The target is TssE, a type VI secretion system baseplate subunit from Legionella, possibly a single domain of it.

Target sequence: MSDFINRLLGKSCSLKESILSHIQYLLNARKGSLLHLPDYGLSEYPIHQGFAEMQKKFVDDLKTVIERFEPRVSSLIIEGITNDTRNGVLQVSIQADLKVMEAINFQAQLLKNGEIRIMGDI

Starting nanobody, numbered sequentially along the chain like the target: QVQLVESGGGLVQAGASLRLSCAASGSTSVSNAIRAGWYRQAPGKQRELVAAIRSKDGSINYADSVKGRFTISRDRAKNMVYLQMNSLKPEDTAVYYCNFVQDKGLINEQSWGQGTQVTVSS

Backbone model:
């Protein structure tokens, strides 16, 4: 009993950590790669002359997929966007409001290679 | 420019009631906000959301610690948000902040009042 309980507690460290971990996985999944969840994940973001258009698409897609596929989040607040044209990095500051009336503040960085890095406080 | 003004705080004994008011002016609209609500922050603790109304569908959410005792309401015509606080406990002692979140395209704009102190003595 105690070993089982300890393993469960150790695995789930915190609710906020679990949510951020899933968001990291979700945002780096490719849309269409899951047969039974074709809308899970993000599409590609063309890095071309339309940087503002790409920025808008990335932010809209972030909100859409997180709200759809992370049910512990009730809504997102987009607090800011920072551009770094030297590296092609786009950084979005986000407050995720949870259904348990707590919040997680994190940043989503779109890197030049298409990877998305999540950085959050716990 | 957005301006939020809270009123209605004070010192009361446990079991008493208080009604907080938040007046919005300038570009802030209760009807157009993604979320309008009340946060509180006790000394040495993180700010927490206690009650919220979402303008899109009018849904209302409460923190578990205040559910059944606090009631959030709004008056769209007067651009006001209220928090009725009944059966107050010493644990409700905090600075209460009105908060509006508005959709400004790619980002959301959060607006905060100055806060009103609520102190509940035992």
């Amino acid at each position: 009993m105690s070993d089982f309980i300890n393993r469960l507690l150790g695995k789930s460290c915190s609710l906020k950590e679990s949510i951020l971990s899933h968001i990291q996985y979700l945002l780096n999944a490719r849309k269409g790669s899951l047969l039974h969840l074709p809308d899970y994940g993000l599409s590609e973001y063309p890095i071309h002359q339309g940087f503002a258009e790409m920025q808008k698409k990335f932010v809209d897609d972030l909100k859409t997929v997180i709200e759809r596929f992370e049910p512990r989040v009730s809504s997102l607040i987009i607090e800011g966007i920072t551009n770094d044209t030297r590296n092609g990095v786009l950084q979005v500051s986000i407050q995720a409001d949870l259904k348990v009336m707590e919040a997680i503040n994190f940043q989503a960085q779109l890197l030049k290679n298409g990877e998305i890095r999540i950085m959050g406080d716990i | 420019q957005v301006q939020l003004v809270e009123s209605g705080g004070g010192l009361v004994q446990a079991g008493a009631s208080l009604r907080l008011s938040c007046a919005a002016s300038g570009s802030t609209s209760v009807s157009n906000a993604i979320r309008a609500g009340w946060y509180r922050q006790a000394p040495g603790k993180q700010r927490e959301l206690v009650a919220a109304i979402r303008s899109k569908d009018g849904s209302i959410n409460y923190a578990d610690s205040v559910k059944g005792r606090f009631t959030i309401s709004r008056d769209r015509a007067k651009n006001m948000v209220y928090l009725q606080m009944n059966s107050l406990k010493p644990e409700d002692t905090a600075v209460y902040y009105c908060n509006f979140v508005q959709d400004k395209g790619l980002i959301n704009e959060q607006s905060w009042g100055q806060g009103t102190q609520v102190t509940v003595s035992s």

All structures and effects on binding described here were computed, and none has been tested experimentally.

## Mutant 1: R35→L

When R35→L was applied to the binder's CDR1, predicted binding went down sharply. The arginine had formed a salt bridge with D97 on a target strand, whereas the leucine mutant could not be placed reliably on the target. Leucine has no charge to offer a carboxylate, so losing that pairing was the likely cause. The starting design remained the current lead.

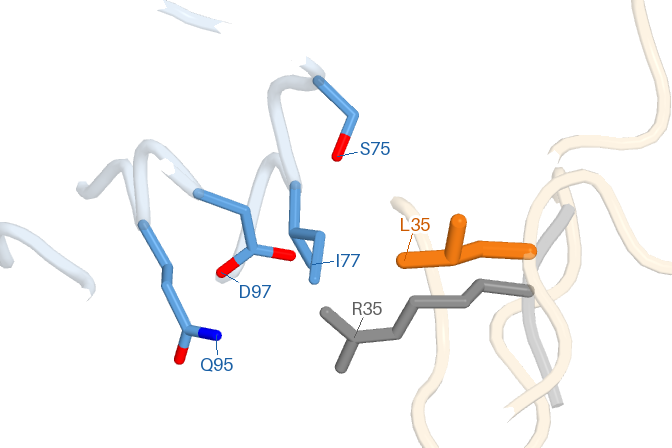
R35→L beside target I77, Q95 and D97, with the old side chain gray, the new one orange and target residues blue. Each close-up shows one of several predicted models, with close polar atoms joined by dashes; the text goes by what most predictions agree on, which may be fewer bonds.

## Mutant 2: V101→T and I107→F

With V101→T and I107→F in CDR3, the binder was expected to bind far less tightly. V101 had rested against target I77, and I107 against target G80 and I81. The mutant had no dependable binding mode. Threonine put a hydroxyl into a nonpolar contact, and phenylalanine may have been too bulky against the strand, but either could have been responsible. Neither was kept.

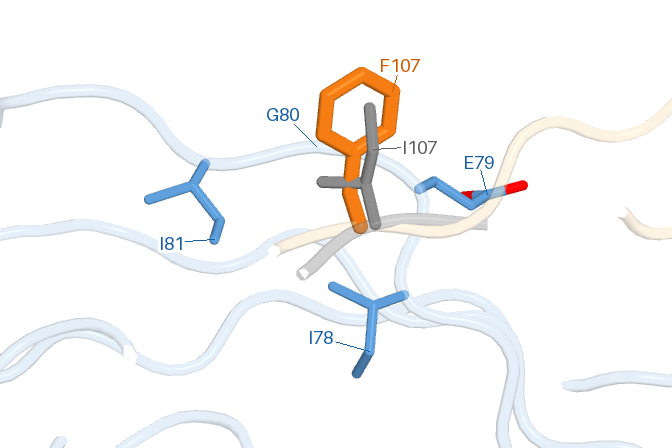
I107→F near target I78, E79, G80 and I81.

## Mutant 3: R35→G and L106→V

With R35→G and L106→V in place, modelled binding was much weaker than for the current lead. Glycine removed the side chain that paired with target D97. In CDR3, L106 had lain between the target's helix (Q55, K56, V59) and strand residue I81, a gap the shorter valine might not span. The complex became uncertain, and since the lost charge alone could explain that, the valine's cost stayed unknown. Both swaps were dropped.

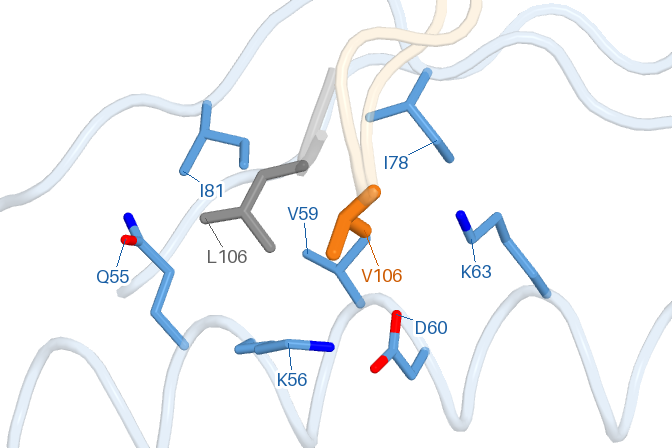
L106→V, overlaid on the earlier design's pose, among target Q55, K56, V59 and I81.

## Mutant 4: R35→S

Applying R35→S made predicted binding fall steeply. The salt bridge to target D97 was again gone, and no convincing complex emerged. Serine can donate a hydrogen bond, but it is short and neutral, which suggested that polarity alone could not replace a long, positive side chain. R35 stayed.

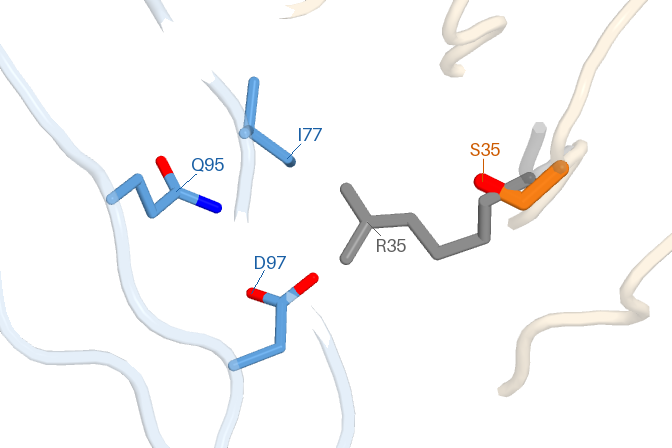
R35→S, overlaid on the earlier design's pose, near target I77, Q95 and D97.

## Mutant 5: I107→Y and N108→V

Carrying I107→Y and N108→V, the binder was expected to bind much less tightly. N108 had touched target I77 and hydrogen-bonded to the backbone of I78, both through its own main chain and, apparently, through its side chain. Valine has no polar side-chain group, while tyrosine put a large ring where I107 had met target G80 and I81. The mutant's position on the target was unresolved, leaving the two effects inseparable, and it was set aside.

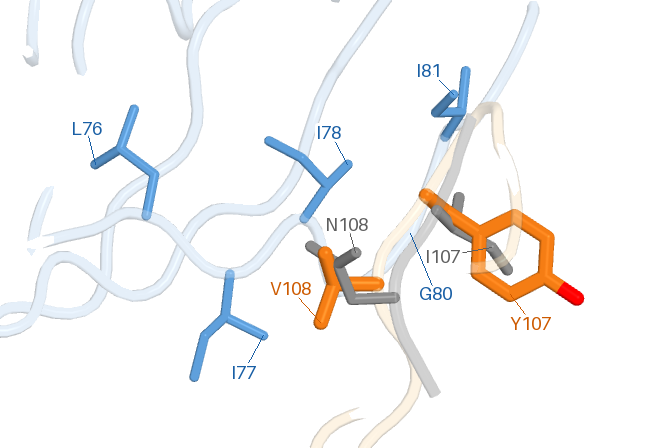
I107→Y and N108→V, overlaid on the earlier design's pose, along target I77, I78, G80 and I81.

## Mutant 6: R54→Y

With R54→Y in CDR2, predicted binding was stronger than for the current lead. The arginine had only grazed target S74, S75 and D97. Tyrosine settled against them and hydrogen-bonded to D97, so a flat ring with a polar tip seemed to suit these small, polar strand residues. Nearby, binder K56 gained contact with target E67 and binder N61 a hydrogen bond to target S74, although binder Q110 left target I77. This mutant became the current lead.

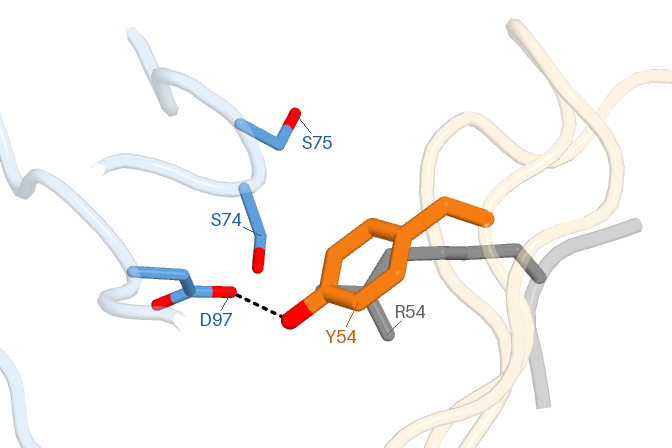
R54→Y against target S74, S75 and D97.

## Mutant 7: Y54→H and N61→E

When Y54→H and N61→E were applied to CDR2, computed binding dropped a long way. Y54 had covered target S74, S75 and D97, while N61 had hydrogen-bonded to S74 and leaned on target M101. The mutant gave no trustworthy pose. Histidine may have been too short to bond with D97, or glutamate may have brought unwelcome negative charge toward it. The current lead was unchanged.

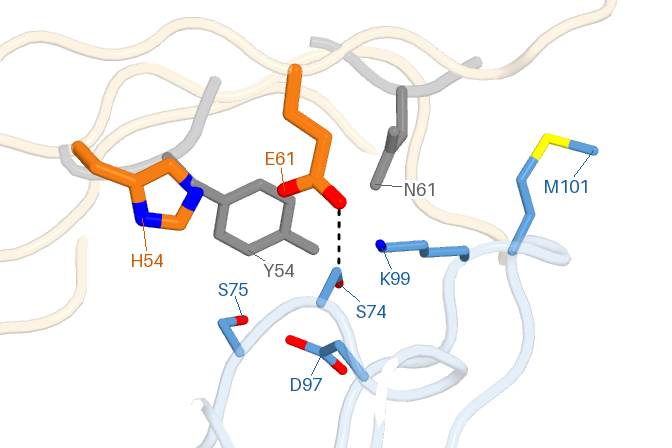
Y54→H and N61→E near target S74, S75, D97, K99 and M101.

## Mutant 8: K56→N and N108→D

With binder swaps K56→N and N108→D, binding was expected to be tighter. In CDR2, K56 had formed a salt bridge with E67 on the target's helix. Asparagine replaced it with a hydrogen bond and also reached the backbone of target S74. In CDR3, D108 preserved the hydrogen bonds to the target's I78 backbone and added a salt bridge with target K63, plausibly because aspartate offers nearly the same shape plus a complementary charge. Binder G105 also gained a backbone hydrogen bond to the target's K56. Neither swap could be credited alone, and both entered the current lead.

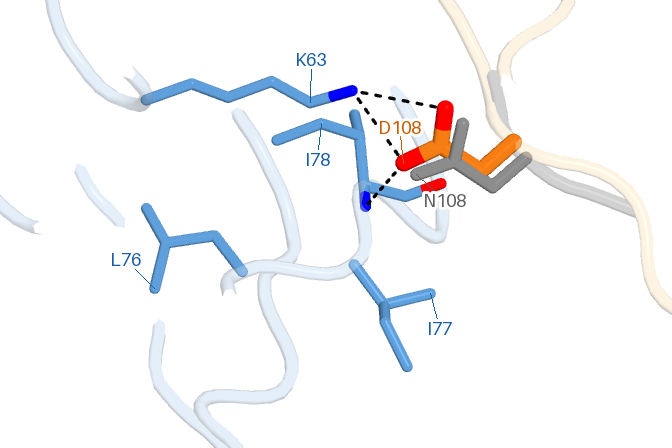
N108→D beside target K63, I77 and I78.

## Mutant 9: T28→V and A36→L

With T28→V and A36→L in CDR1, modelled binding was stronger than for the current lead. Neither position touched the target consistently, before or after, so the contacts did not explain the gain. An effect on the nanobody's own loop or core was conceivable. Both swaps were carried forward.

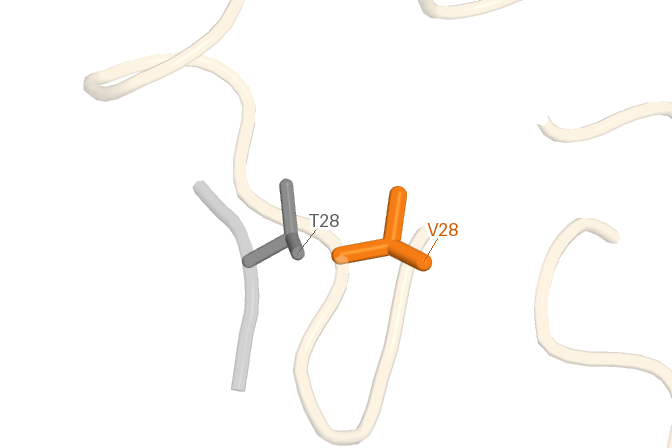
T28→V, with the old binder overlaid on the new pose and no target residue close enough to draw.

## Mutant 10: L106→M and D108→M

Applying L106→M and D108→M sent predicted binding far down. L106 had fitted between the target's helix and I81, and D108 had linked target K63 to the I78 backbone. With the methionines, no well-defined complex remained. Position 108 lost its charge and polar tip, while 106 stayed hydrophobic but became more flexible. The former looked the harsher change, though this was not isolated. Both were discarded.

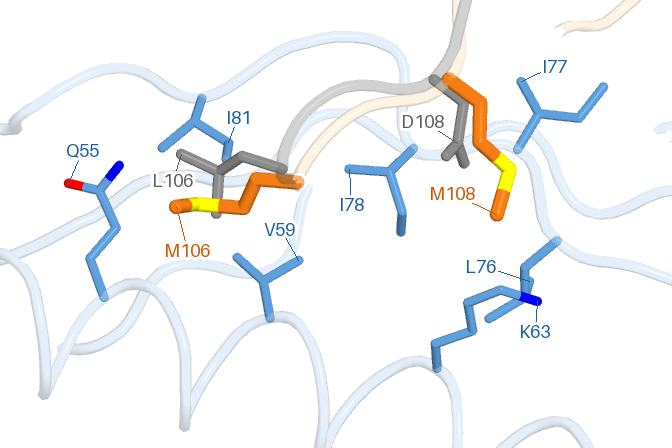
L106→M and D108→M near target Q55, V59, K63, I78 and I81.

## Mutant 11: R35→K and D103→P

With R35→K and D103→P, the binder was expected to bind more tightly. Lysine kept the salt bridge to target D97, consistent with a need for positive charge at 35. D103 had only brushed target K63, and proline made no lasting contact, though it may have stiffened CDR3. Binder Q110 returned to target I77 and hydrogen-bonded to target Q95, while G105 lost its bond to target K56 and L106 slipped off target V59. The pair joined the current lead, their separate contributions unknown.

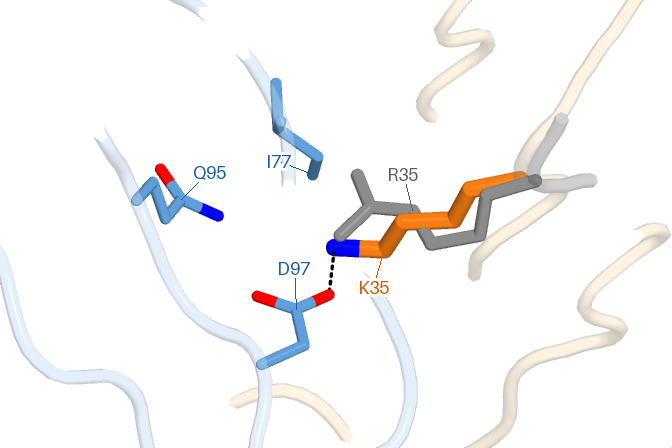
R35→K beside target I77, Q95 and D97.

## Mutant 12: Y54→F and Q110→L

With Y54→F and Q110→L in place, predicted binding was far weaker than for the current lead. Phenylalanine still covered target S74, S75 and D97 but lacked the hydroxyl that bonded to D97. At CDR3 position 110, leucine lost the hydrogen bond to target Q95 and scarcely reached I77. Binder K35 sat closer against D97, evidently without compensating. The lost polar contacts probably mattered, in unknown proportion, and neither swap was retained.

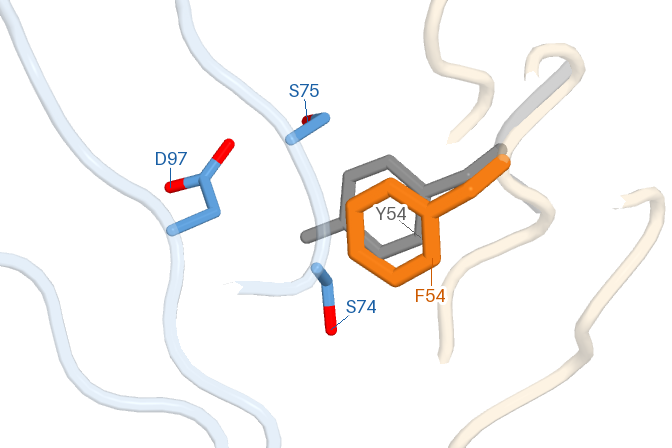
Y54→F against target S74, S75 and D97.

## Mutant 13: Y54→S

When Y54→S was applied alone, modelled binding went down heavily. Serine hydrogen-bonded to the backbone of target S74 but gave up the ring's broad contact and the bond to D97. Binder N56 and N61 lost their bonds to S74, and Q110 left target I77, although K35 again nestled against D97. A hydroxyl apparently was not enough without the ring, which may also have held its neighbours in place. Y54 stayed.

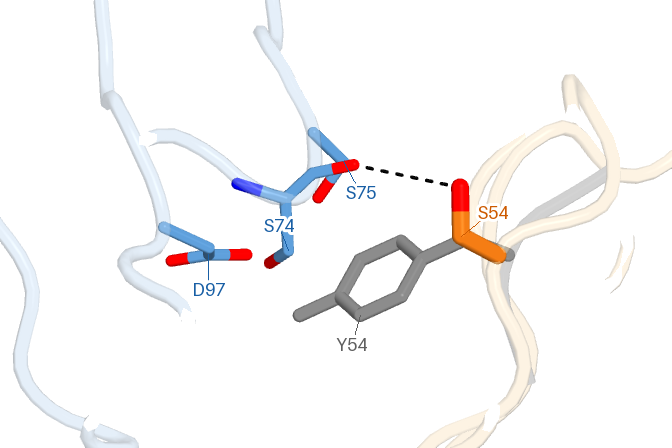
Y54→S near target S74, S75 and D97.

## Mutant 14: N61→G

With N61→G, the binder was expected to bind about as tightly as the current lead. Glycine lost the hydrogen bond to target S74 and kept only a glancing contact with M101, so those interactions seemed to contribute little. Such tolerance of a missing side chain did not clear the charged glutamate tried earlier. N61 was retained.

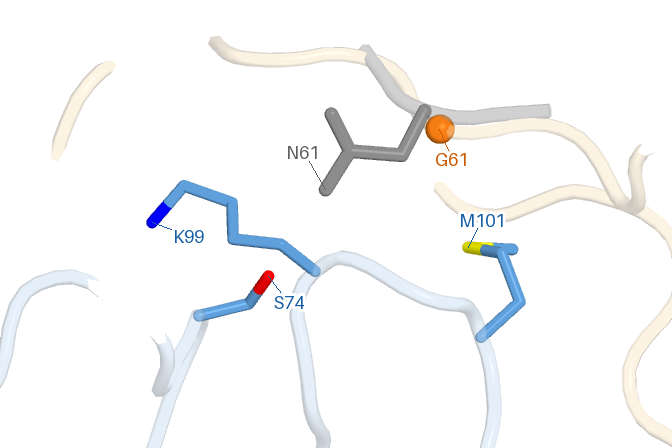
N61→G near target S74, K99 and M101.

## Mutant 15: Y54→R and D108→N

With Y54→R and D108→N restoring the starting residues, predicted binding was much weaker than for the current lead. Arginine merely skimmed target S74 and S75 and made no bond to D97. Asparagine kept the contacts with target I77 and I78 but lost the salt bridge to K63. Hydrogen bonds from binder N56 to target E67 and from N61 to S74 also disappeared. The result agreed with the earlier gains at these positions without separating them, and the mutant was dropped.

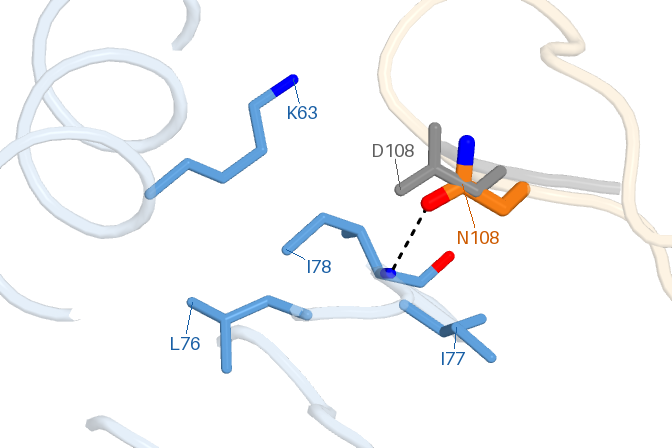
D108→N beside target K63, I77 and I78.

## What the predictions favor

The best design was mutant 11, carrying T28→V, R35→K, A36→L, R54→Y, K56→N, D103→P and N108→D. It had a confidently modelled interface and was predicted to bind far better than the starting nanobody.

Final sequence: QVQLVESGGGLVQAGASLRLSCAASGSVSVSNAIKLGWYRQAPGKQRELVAAIYSNDGSINYADSVKGRFTISRDRAKNMVYLQMNSLKPEDTAVYYCNFVQPKGLIDEQSWGQGTQVTVSS

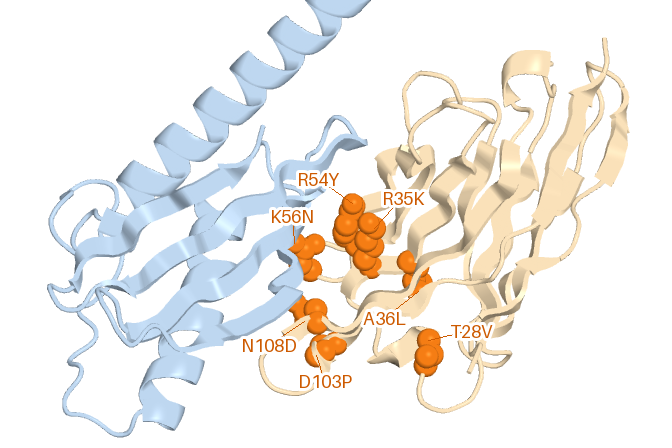
The final complex, with the target pale blue, the binder pale orange and side chains that differ from the start as orange spheres.

Around target D97, the predictions favored a long, positive side chain at binder position 35, either lysine or arginine, and tyrosine at 54 to cover S74 and S75 while donating a hydrogen bond. These were the clearest preferences, because single swaps tested them.

Along the target's I77–I81 strand, the favored CDR3 had aliphatic V101, L106 and I107, with D108 bonding to the I78 backbone and pairing with target K63. Polar binder residues N56 and Q110 reached target E67 and Q95. All these positions changed only in pairs, so their individual requirements were less certain. Binder L49, against target M101, was never varied, and the side chain at 61 appeared dispensable.

The predictions argued against neutral residues at 35 and against removing the tyrosine ring at 54. More tentatively, they disfavored aromatics at 107 and nonpolar replacements at 108 or 110.